Substitutions in a minibinder against a DUF1573 domain-containing protein

The target was a DUF1573 domain-containing protein from Flavobacteriaceae.

Target sequence: MAKLIFKVTFLVIIFSTIHSCKKETKEIEEEFKEQIYSELSIENQDYDFGLISVNDTVLYTYHIKNISEEPLKITRIISNCDCIEINFDKQSLQKNQILDISTKFIATKDKIGSINNLMLIECNIEKGVAVLSMSGYISEIKK

Starting binder sequence: SPLKEVLKKAMRAQYKVENILDEIERFGMSEANRKLYDKTLEKGFKIQYIIAILQHIIILLNQ

Structure prediction before any mutation:
Amino acid sequence: MAKLIFKVTFLVIIFSTIHSCKKETKEIEEEFKEQIYSELSIENQDYDFGLISVNDTVLYTYHIKNISEEPLKITRIISNCDCIEINFDKQSLQKNQILDISTKFIATKDKIGSINNLMLIECNIEKGVAVLSMSGYISEIKK
Amino acid sequence: SPLKEVLKKAMRAQYKVENILDEIERFGMSEANRKLYDKTLEKGFKIQYIIAILQHIIILLNQ
Repeated sequence: MAKLIFKVTFLVIIFSTIHSCKKETKEIEEEFKEQIYSELSIENQDYDFGLISVNDTVLYTYHIKNISEEPLKITRIISNCDCIEINFDKQSLQKNQILDISTKFIATKDKIGSINNLMLIECNIEKGVAVLSMSGYISEIKK
Repeated sequence: SPLKEVLKKAMRAQYKVENILDEIERFGMSEANRKLYDKTLEKGFKIQYIIAILQHIIILLNQ
């Protein structure tokens, strides 16, 4: 008798807790969606350097534009590997300002073959992240 | 409340983690991308655990 009453009471408490938790989460999600976000535009987001040889250097500059009224704030730019040197000189863009992201990639022998590198821009846009890519093929034979 | 603000930040971080994982899957699972994916996924599990704890604490405090 007592064990069944305890089990039923415990299940009712768990159900009530789960229901209250979902309501609280929904309110926070709605407030989160109402937050003001910036918006960016990227020309040539996906760069294909084509066919290159071992020891070749790839230099490319991505251009990021704030197309919104809200200042664009960049937290960090990270890559899927440490083989790409990334340089940029500002972390805040007003409306219509452009950020140049300079990249340098050296085709070392251990990278021979197909390359598909990505870089993540963490910033205050709706999705919280934007993606740049660099791809191509590194040939074993020097030209 | 301070706890609700921390929960909001954690949920924002989880949303960003999910978007990063989606982008990596779109590009494909090379060895370098797999390392970033696994690291990001591990971060996602940690954030989910924190969210669950915060949600339960907030419920208990609001009773």

All structures and outcomes described here were computational predictions, and none was measured.

Mutant 1. Two substitutions were made in the first helix of the starting binder: tyrosine 15 to alanine and phenylalanine 27 to tyrosine. Tyr15 had touched the target's Phe32 and Lys127 and hydrogen-bonded to Glu126, while Phe27 lay against the target's Leu118, Val131 and Ser133. The mutant underperformed in silico. Tyr27 added hydrogen bonds to the target's Asp46 and Asn116, but Ala15 only grazed Phe32, and the binder's Arg12 lost its bonds to the target backbone. Removing the ring at position 15 was a plausible cause, though this pair alone could not establish it.

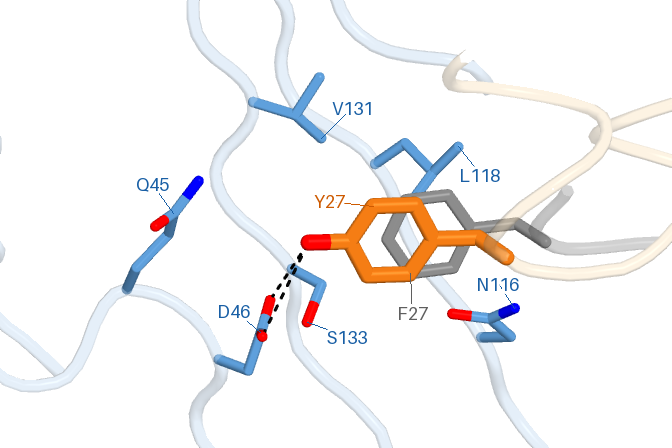
Phenylalanine 27 to tyrosine near the target's Asp46, Asn116, Leu118 and Val131, with the old side chain gray, the new one orange and target residues blue. Dashes in these pictures mark polar contacts in a single prediction; only those that persist from model to model count as bonds in the text.

Mutant 2. The substitution was lysine 4 to arginine, near the start of the first helix, where the lysine formed a salt bridge with the target's Glu24. Predicted binding was essentially unchanged, and the starting design remained the parent. Arginine kept that bridge and also reached the target's Glu31 and Ile28. Either positive side chain apparently suited this acidic stretch.

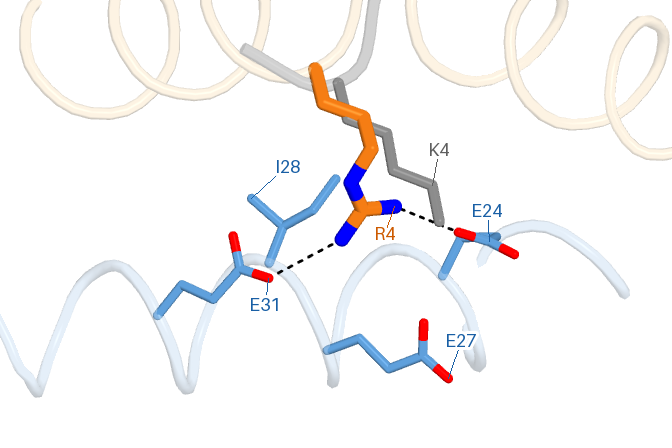
Lysine 4 to arginine, with the target's Glu24, Glu27, Ile28 and Glu31.

Mutant 3. Alanine 13, a first-helix residue with no consistent target contact, was changed to arginine. The predicted effect was strongly negative. The complex could not be modelled with confidence, so no new contacts could be assigned. A long, charged side chain may have disturbed the binder's fold or its docking.

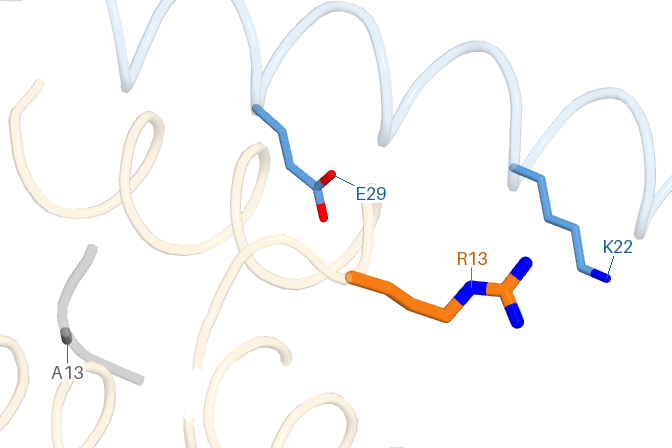
Alanine 13 to arginine, overlaid on the parent's pose, with the target's Lys22 and Glu29.

Mutant 4. Arginine 12, in the first helix, became tyrosine. The arginine had touched the target's Phe32 and hydrogen-bonded to Tyr37 and to the backbone of Ile125 and Glu126. This mutant was inferior by the score. Tyrosine retained Phe32 and the Ile125 bond but lost the others, and the salt bridge from the binder's Lys16 to the target's Glu122 also disappeared. A single hydroxyl probably could not replace arginine's branched array of hydrogen-bond donors.

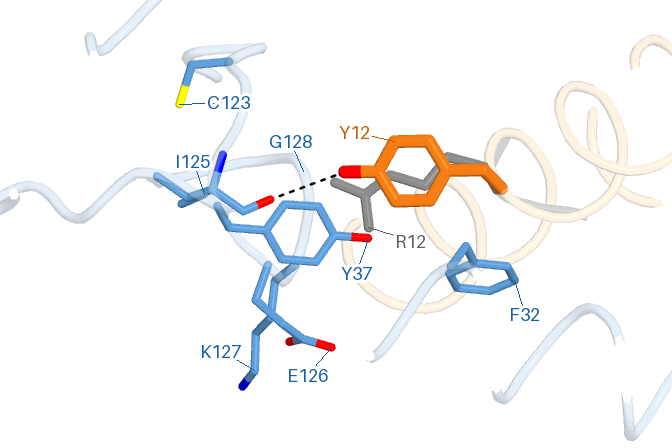
Arginine 12 to tyrosine, with the target's Phe32, Tyr37, Ile125 and Glu126.

Mutant 5. Phenylalanine 27 to tyrosine was made alone, at the ring that rested on the target's Leu118, Val131 and Ser133. Predicted binding was improved, and this mutant became the parent. Tyr27 preserved that packing, hydrogen-bonded to the target's Asp46 and made a backbone hydrogen bond with Asn116. The added hydroxyl seemed well suited to an acidic residue bordering a hydrophobic patch. The result also pointed to Ala15 as the liability in mutant 1.

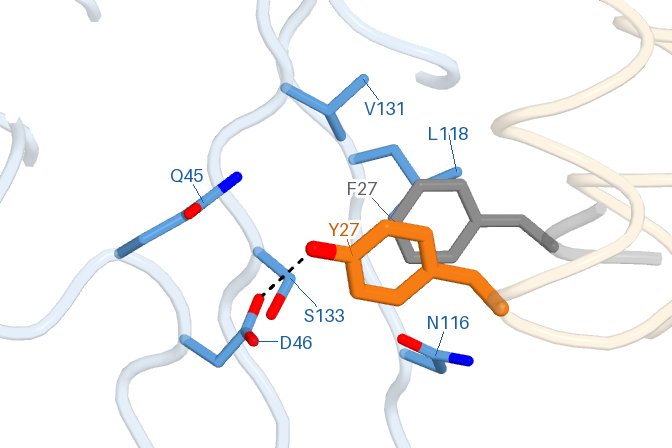
Phenylalanine 27 to tyrosine, with the target's Asp46, Asn116, Leu118, Val131 and Ser133.

Mutant 6. Tyrosine 15 to methionine replaced the ring that met the target's Phe32, Glu126 and Lys127. The mutant underperformed the new parent in silico. Methionine reached only Phe32, and the binder's Arg12 lost its bonds to the target's Tyr37 and Ile125. As with alanine, the Glu126 hydrogen bond was gone and Arg12 was disturbed, suggesting that tyrosine both gripped the target loop and steadied its neighbor one helical turn away.

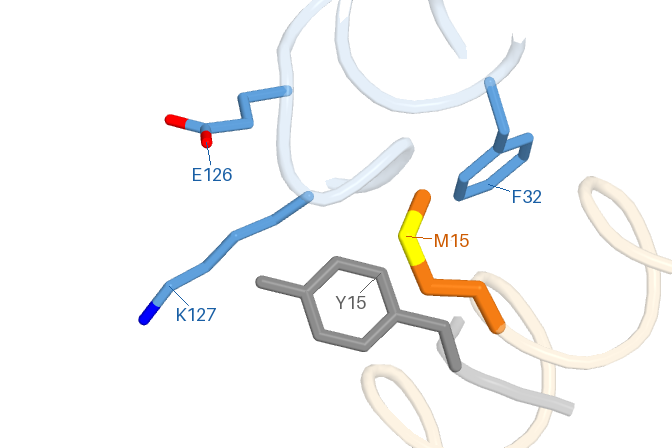
Tyrosine 15 to methionine, with the target's Phe32, Glu126 and Lys127.

Mutant 7. Lysine 4 to arginine was combined with isoleucine 59 to alanine, near the end of the second helix. Lys4 had paired with the target's Glu24, and Ile59 had touched the target's Cys21. The combination was superior by the score and became the parent, carrying Tyr27 forward. Arg4 bridged to the target's Glu24, Glu27 and Glu31 and touched Ile28, while Ala59 settled against the target's Ile18. The smaller residue may have let the helices seat differently. Arg4 alone had been neutral on an earlier parent and Ala59 was not tested alone, so neither could be given sole credit.

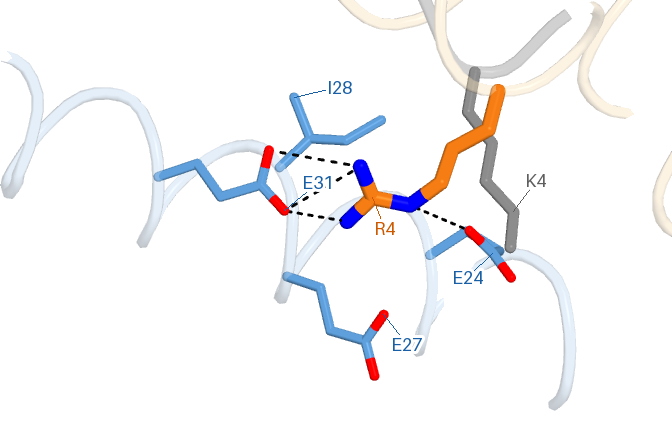
Lysine 4 to arginine, with the target's Glu24, Glu27, Ile28 and Glu31.

Mutant 8. Alanine 13 to arginine was made in the updated parent, where the alanine still had no lasting contact with the target. Predicted binding was sharply reduced. Again no reliable arrangement of the complex emerged. Contacts did not explain the loss, but a residue without a target partner was evidently not always free to change.

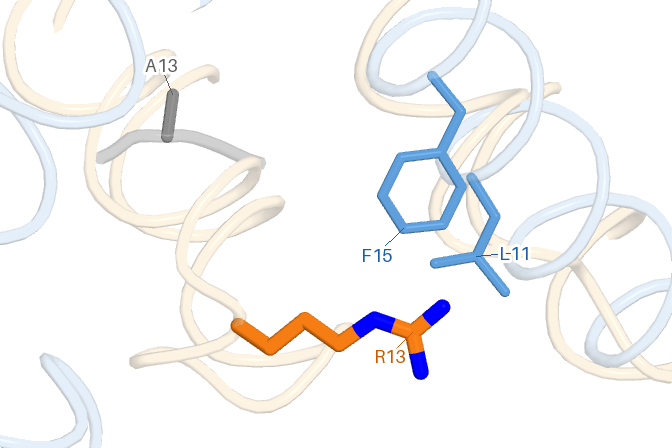
Alanine 13 to arginine, superimposed on the parent's pose, with the target's Leu11 and Phe15.

Mutant 9. Tyrosine 27 was changed to serine. The tyrosine had covered the target's Leu118, Val131 and Ser133 and bonded to Asp46 and Asn116. The predicted effect was negative. Serine kept the Asn116 backbone bond and the Leu118 contact but lost the rest. A hydroxyl apparently needed the ring beneath it to span the patch and reach Asp46.

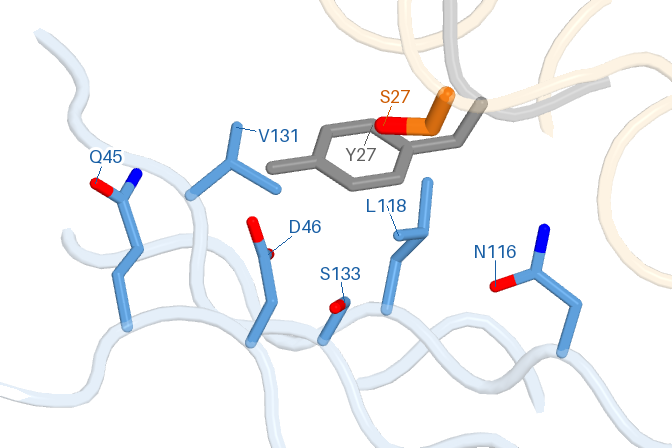
Tyrosine 27 to serine, with the target's Asp46, Asn116, Leu118, Val131 and Ser133.

Mutant 10. Alanine 32, which sat early in the second helix against the target's Asn80, became glutamine. The mutant was level with the parent by the score and was not kept. Gln32 hydrogen-bonded to the target's Asn117 and the backbone of Asn116. Such bonds may only have replaced ones otherwise made with water.

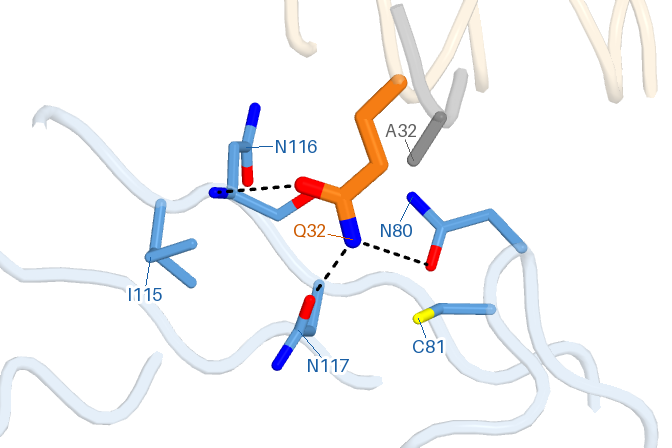
Alanine 32 to glutamine, with the target's Asn80, Asn116 and Asn117.

Mutant 11. Alanine 32 to glutamine was paired with isoleucine 53 to threonine, also in the second helix. Ala32 had touched the target's Asn80, whereas Ile53 had no regular partner on the target. Predicted binding stayed about the same. Thr53 likewise stayed clear of the target, and Gln32 now bonded to the backbone of the target's Ser114. The switch of partner suggested that glutamine had no preferred site.

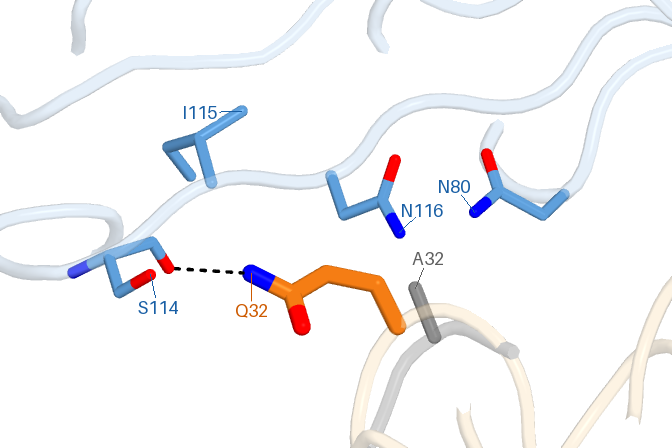
Alanine 32 to glutamine, with the target's Asn80, Ser114 and Asn116.

Mutant 12. The substitutions were arginine 4 to alanine and, in the second helix, leucine 41 to serine. Arg4 had engaged the target's Glu24, Glu27, Glu31 and Ile28, and Leu41 had leaned on the target's Ala2 and Phe6. The pair was inferior by the score. Ala4 touched only Ile28, Ser41 lost contact with the target, and the binder's Met11 came away from the target's Thr25 and Ile28. Lost salt bridges, lost hydrophobic packing or both could have been responsible.

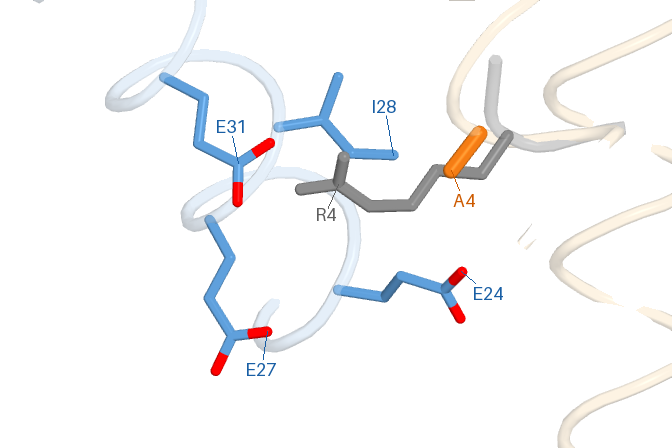
Arginine 4 to alanine, with the target's Glu24, Glu27, Ile28 and Glu31.

Mutant 13. Lysine 43 to glutamate reversed a second-helix charge that lay near the target's similarly charged Arg76. The predicted effect was negligible, so the parent was retained. Glu43 formed no persistent contact, even with Arg76. The original repulsion had probably been weak.

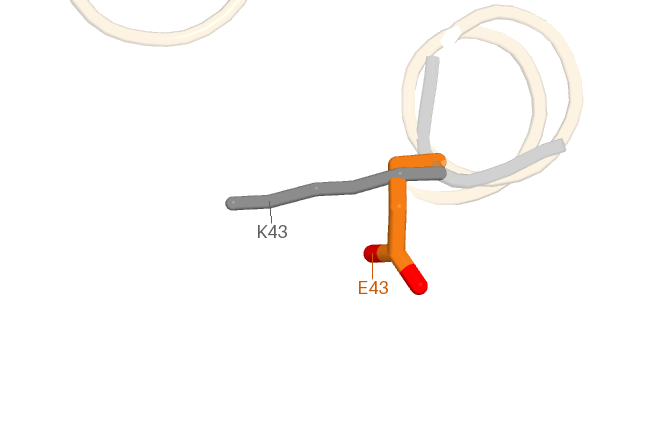
Lysine 43 to glutamate, with no target residue close enough to be drawn.

Mutant 14. Alanine 32 to glutamine and lysine 43 to glutamate were made together, at the residues beside the target's Asn80 and Arg76, respectively. The mutant matched the parent in silico. Gln32 rested against the target's Cys81, and Glu43 again found no partner. Two individually neutral substitutions seemed to offer nothing more in combination.

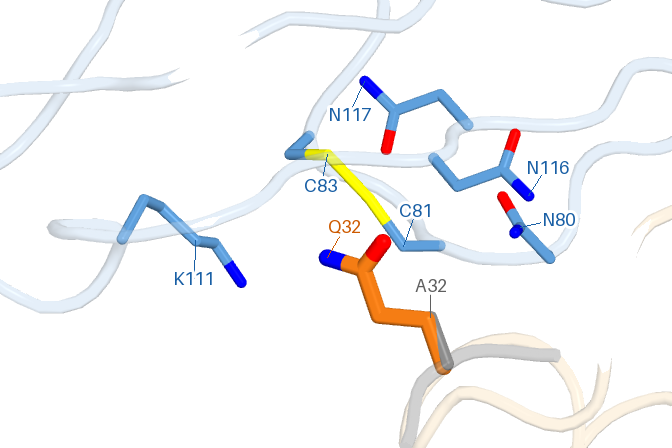
Alanine 32 to glutamine, with the target's Asn80, Cys81, Asn116 and Asn117.

Mutant 15. Alanine 13 to arginine accompanied alanine 32 to glutamine. Of the two alanines, only Ala32 had a consistent target contact, with Asn80. The mutant underperformed by a wide margin in silico, and its placement on the target was too uncertain to interpret. Arg13 was the likely cause, since it had behaved this way alone while Gln32 had been tolerated.

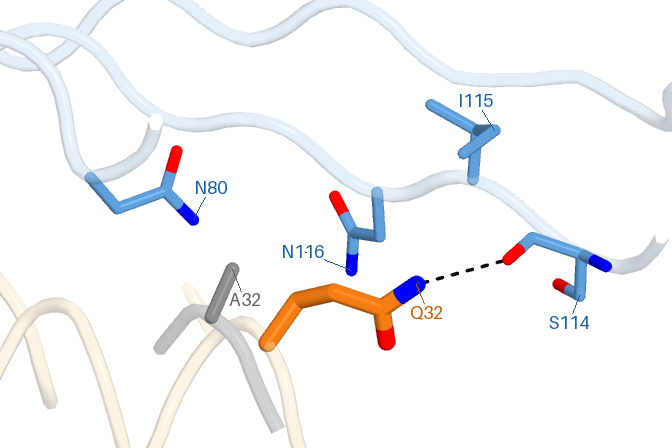
Alanine 32 to glutamine, with the target's Asn80, Ser114, Ile115 and Asn116.

Mutant 16. Lysine 16, in the first helix, was changed to isoleucine. The lysine had touched the target's Gly128 and formed a salt bridge with Glu122, but it also lay near the positive Arg76. Predicted binding was about unchanged, and the substitution was not kept. Isoleucine retained only the Gly128 contact. Losing the attraction and the repulsion together may have roughly balanced out.

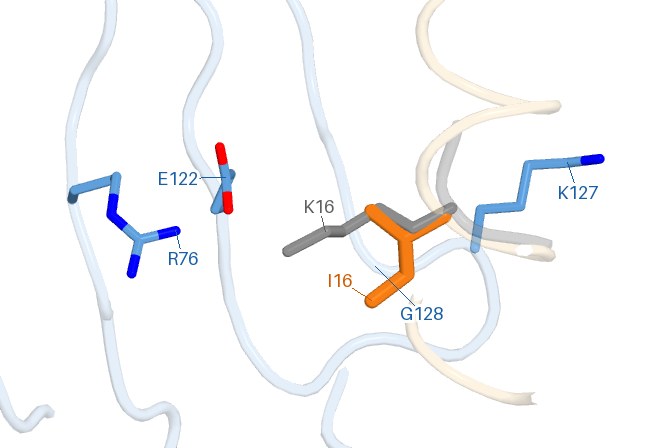
Lysine 16 to isoleucine, with the target's Arg76, Glu122 and Gly128.

The best design overall was mutant 7, which carried lysine 4 to arginine, phenylalanine 27 to tyrosine and isoleucine 59 to alanine. It was far superior to the start by the score, and its interface was modelled with confidence.

Final binder sequence: SPLREVLKKAMRAQYKVENILDEIERYGMSEANRKLYDKTLEKGFKIQYIIAILQHIIALLNQ

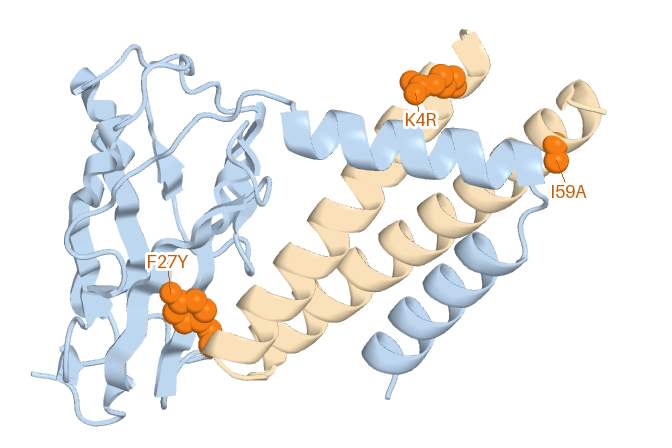
The whole final complex, with the target pale blue, the binder pale orange and the side chains that differ from the start as orange spheres.

The predictions favored a binder whose first helix carried arginine at 12 and tyrosine at 15, both hydrogen-bonding to the target's loop around Glu126. They favored tyrosine at 27, with a ring for the target's Leu118 and Val131 and a hydroxyl for Asp46. A positive side chain at 4 suited the target's glutamate-rich helix, and arginine there was preferred in combination with a small residue at 59. The model also placed the binder's Leu7 and Met11 against the target's Ile28, and Leu41 and Phe45 against the target's Phe6, although none of these was tested alone.

Binder positions 16, 32, 43 and 53 tolerated the substitutions tried without predicted gain. The predictions argued against replacing Arg12 or Tyr15, shrinking Tyr27, or trimming Arg4 and Leu41 together, and most strongly against putting arginine in place of Ala13.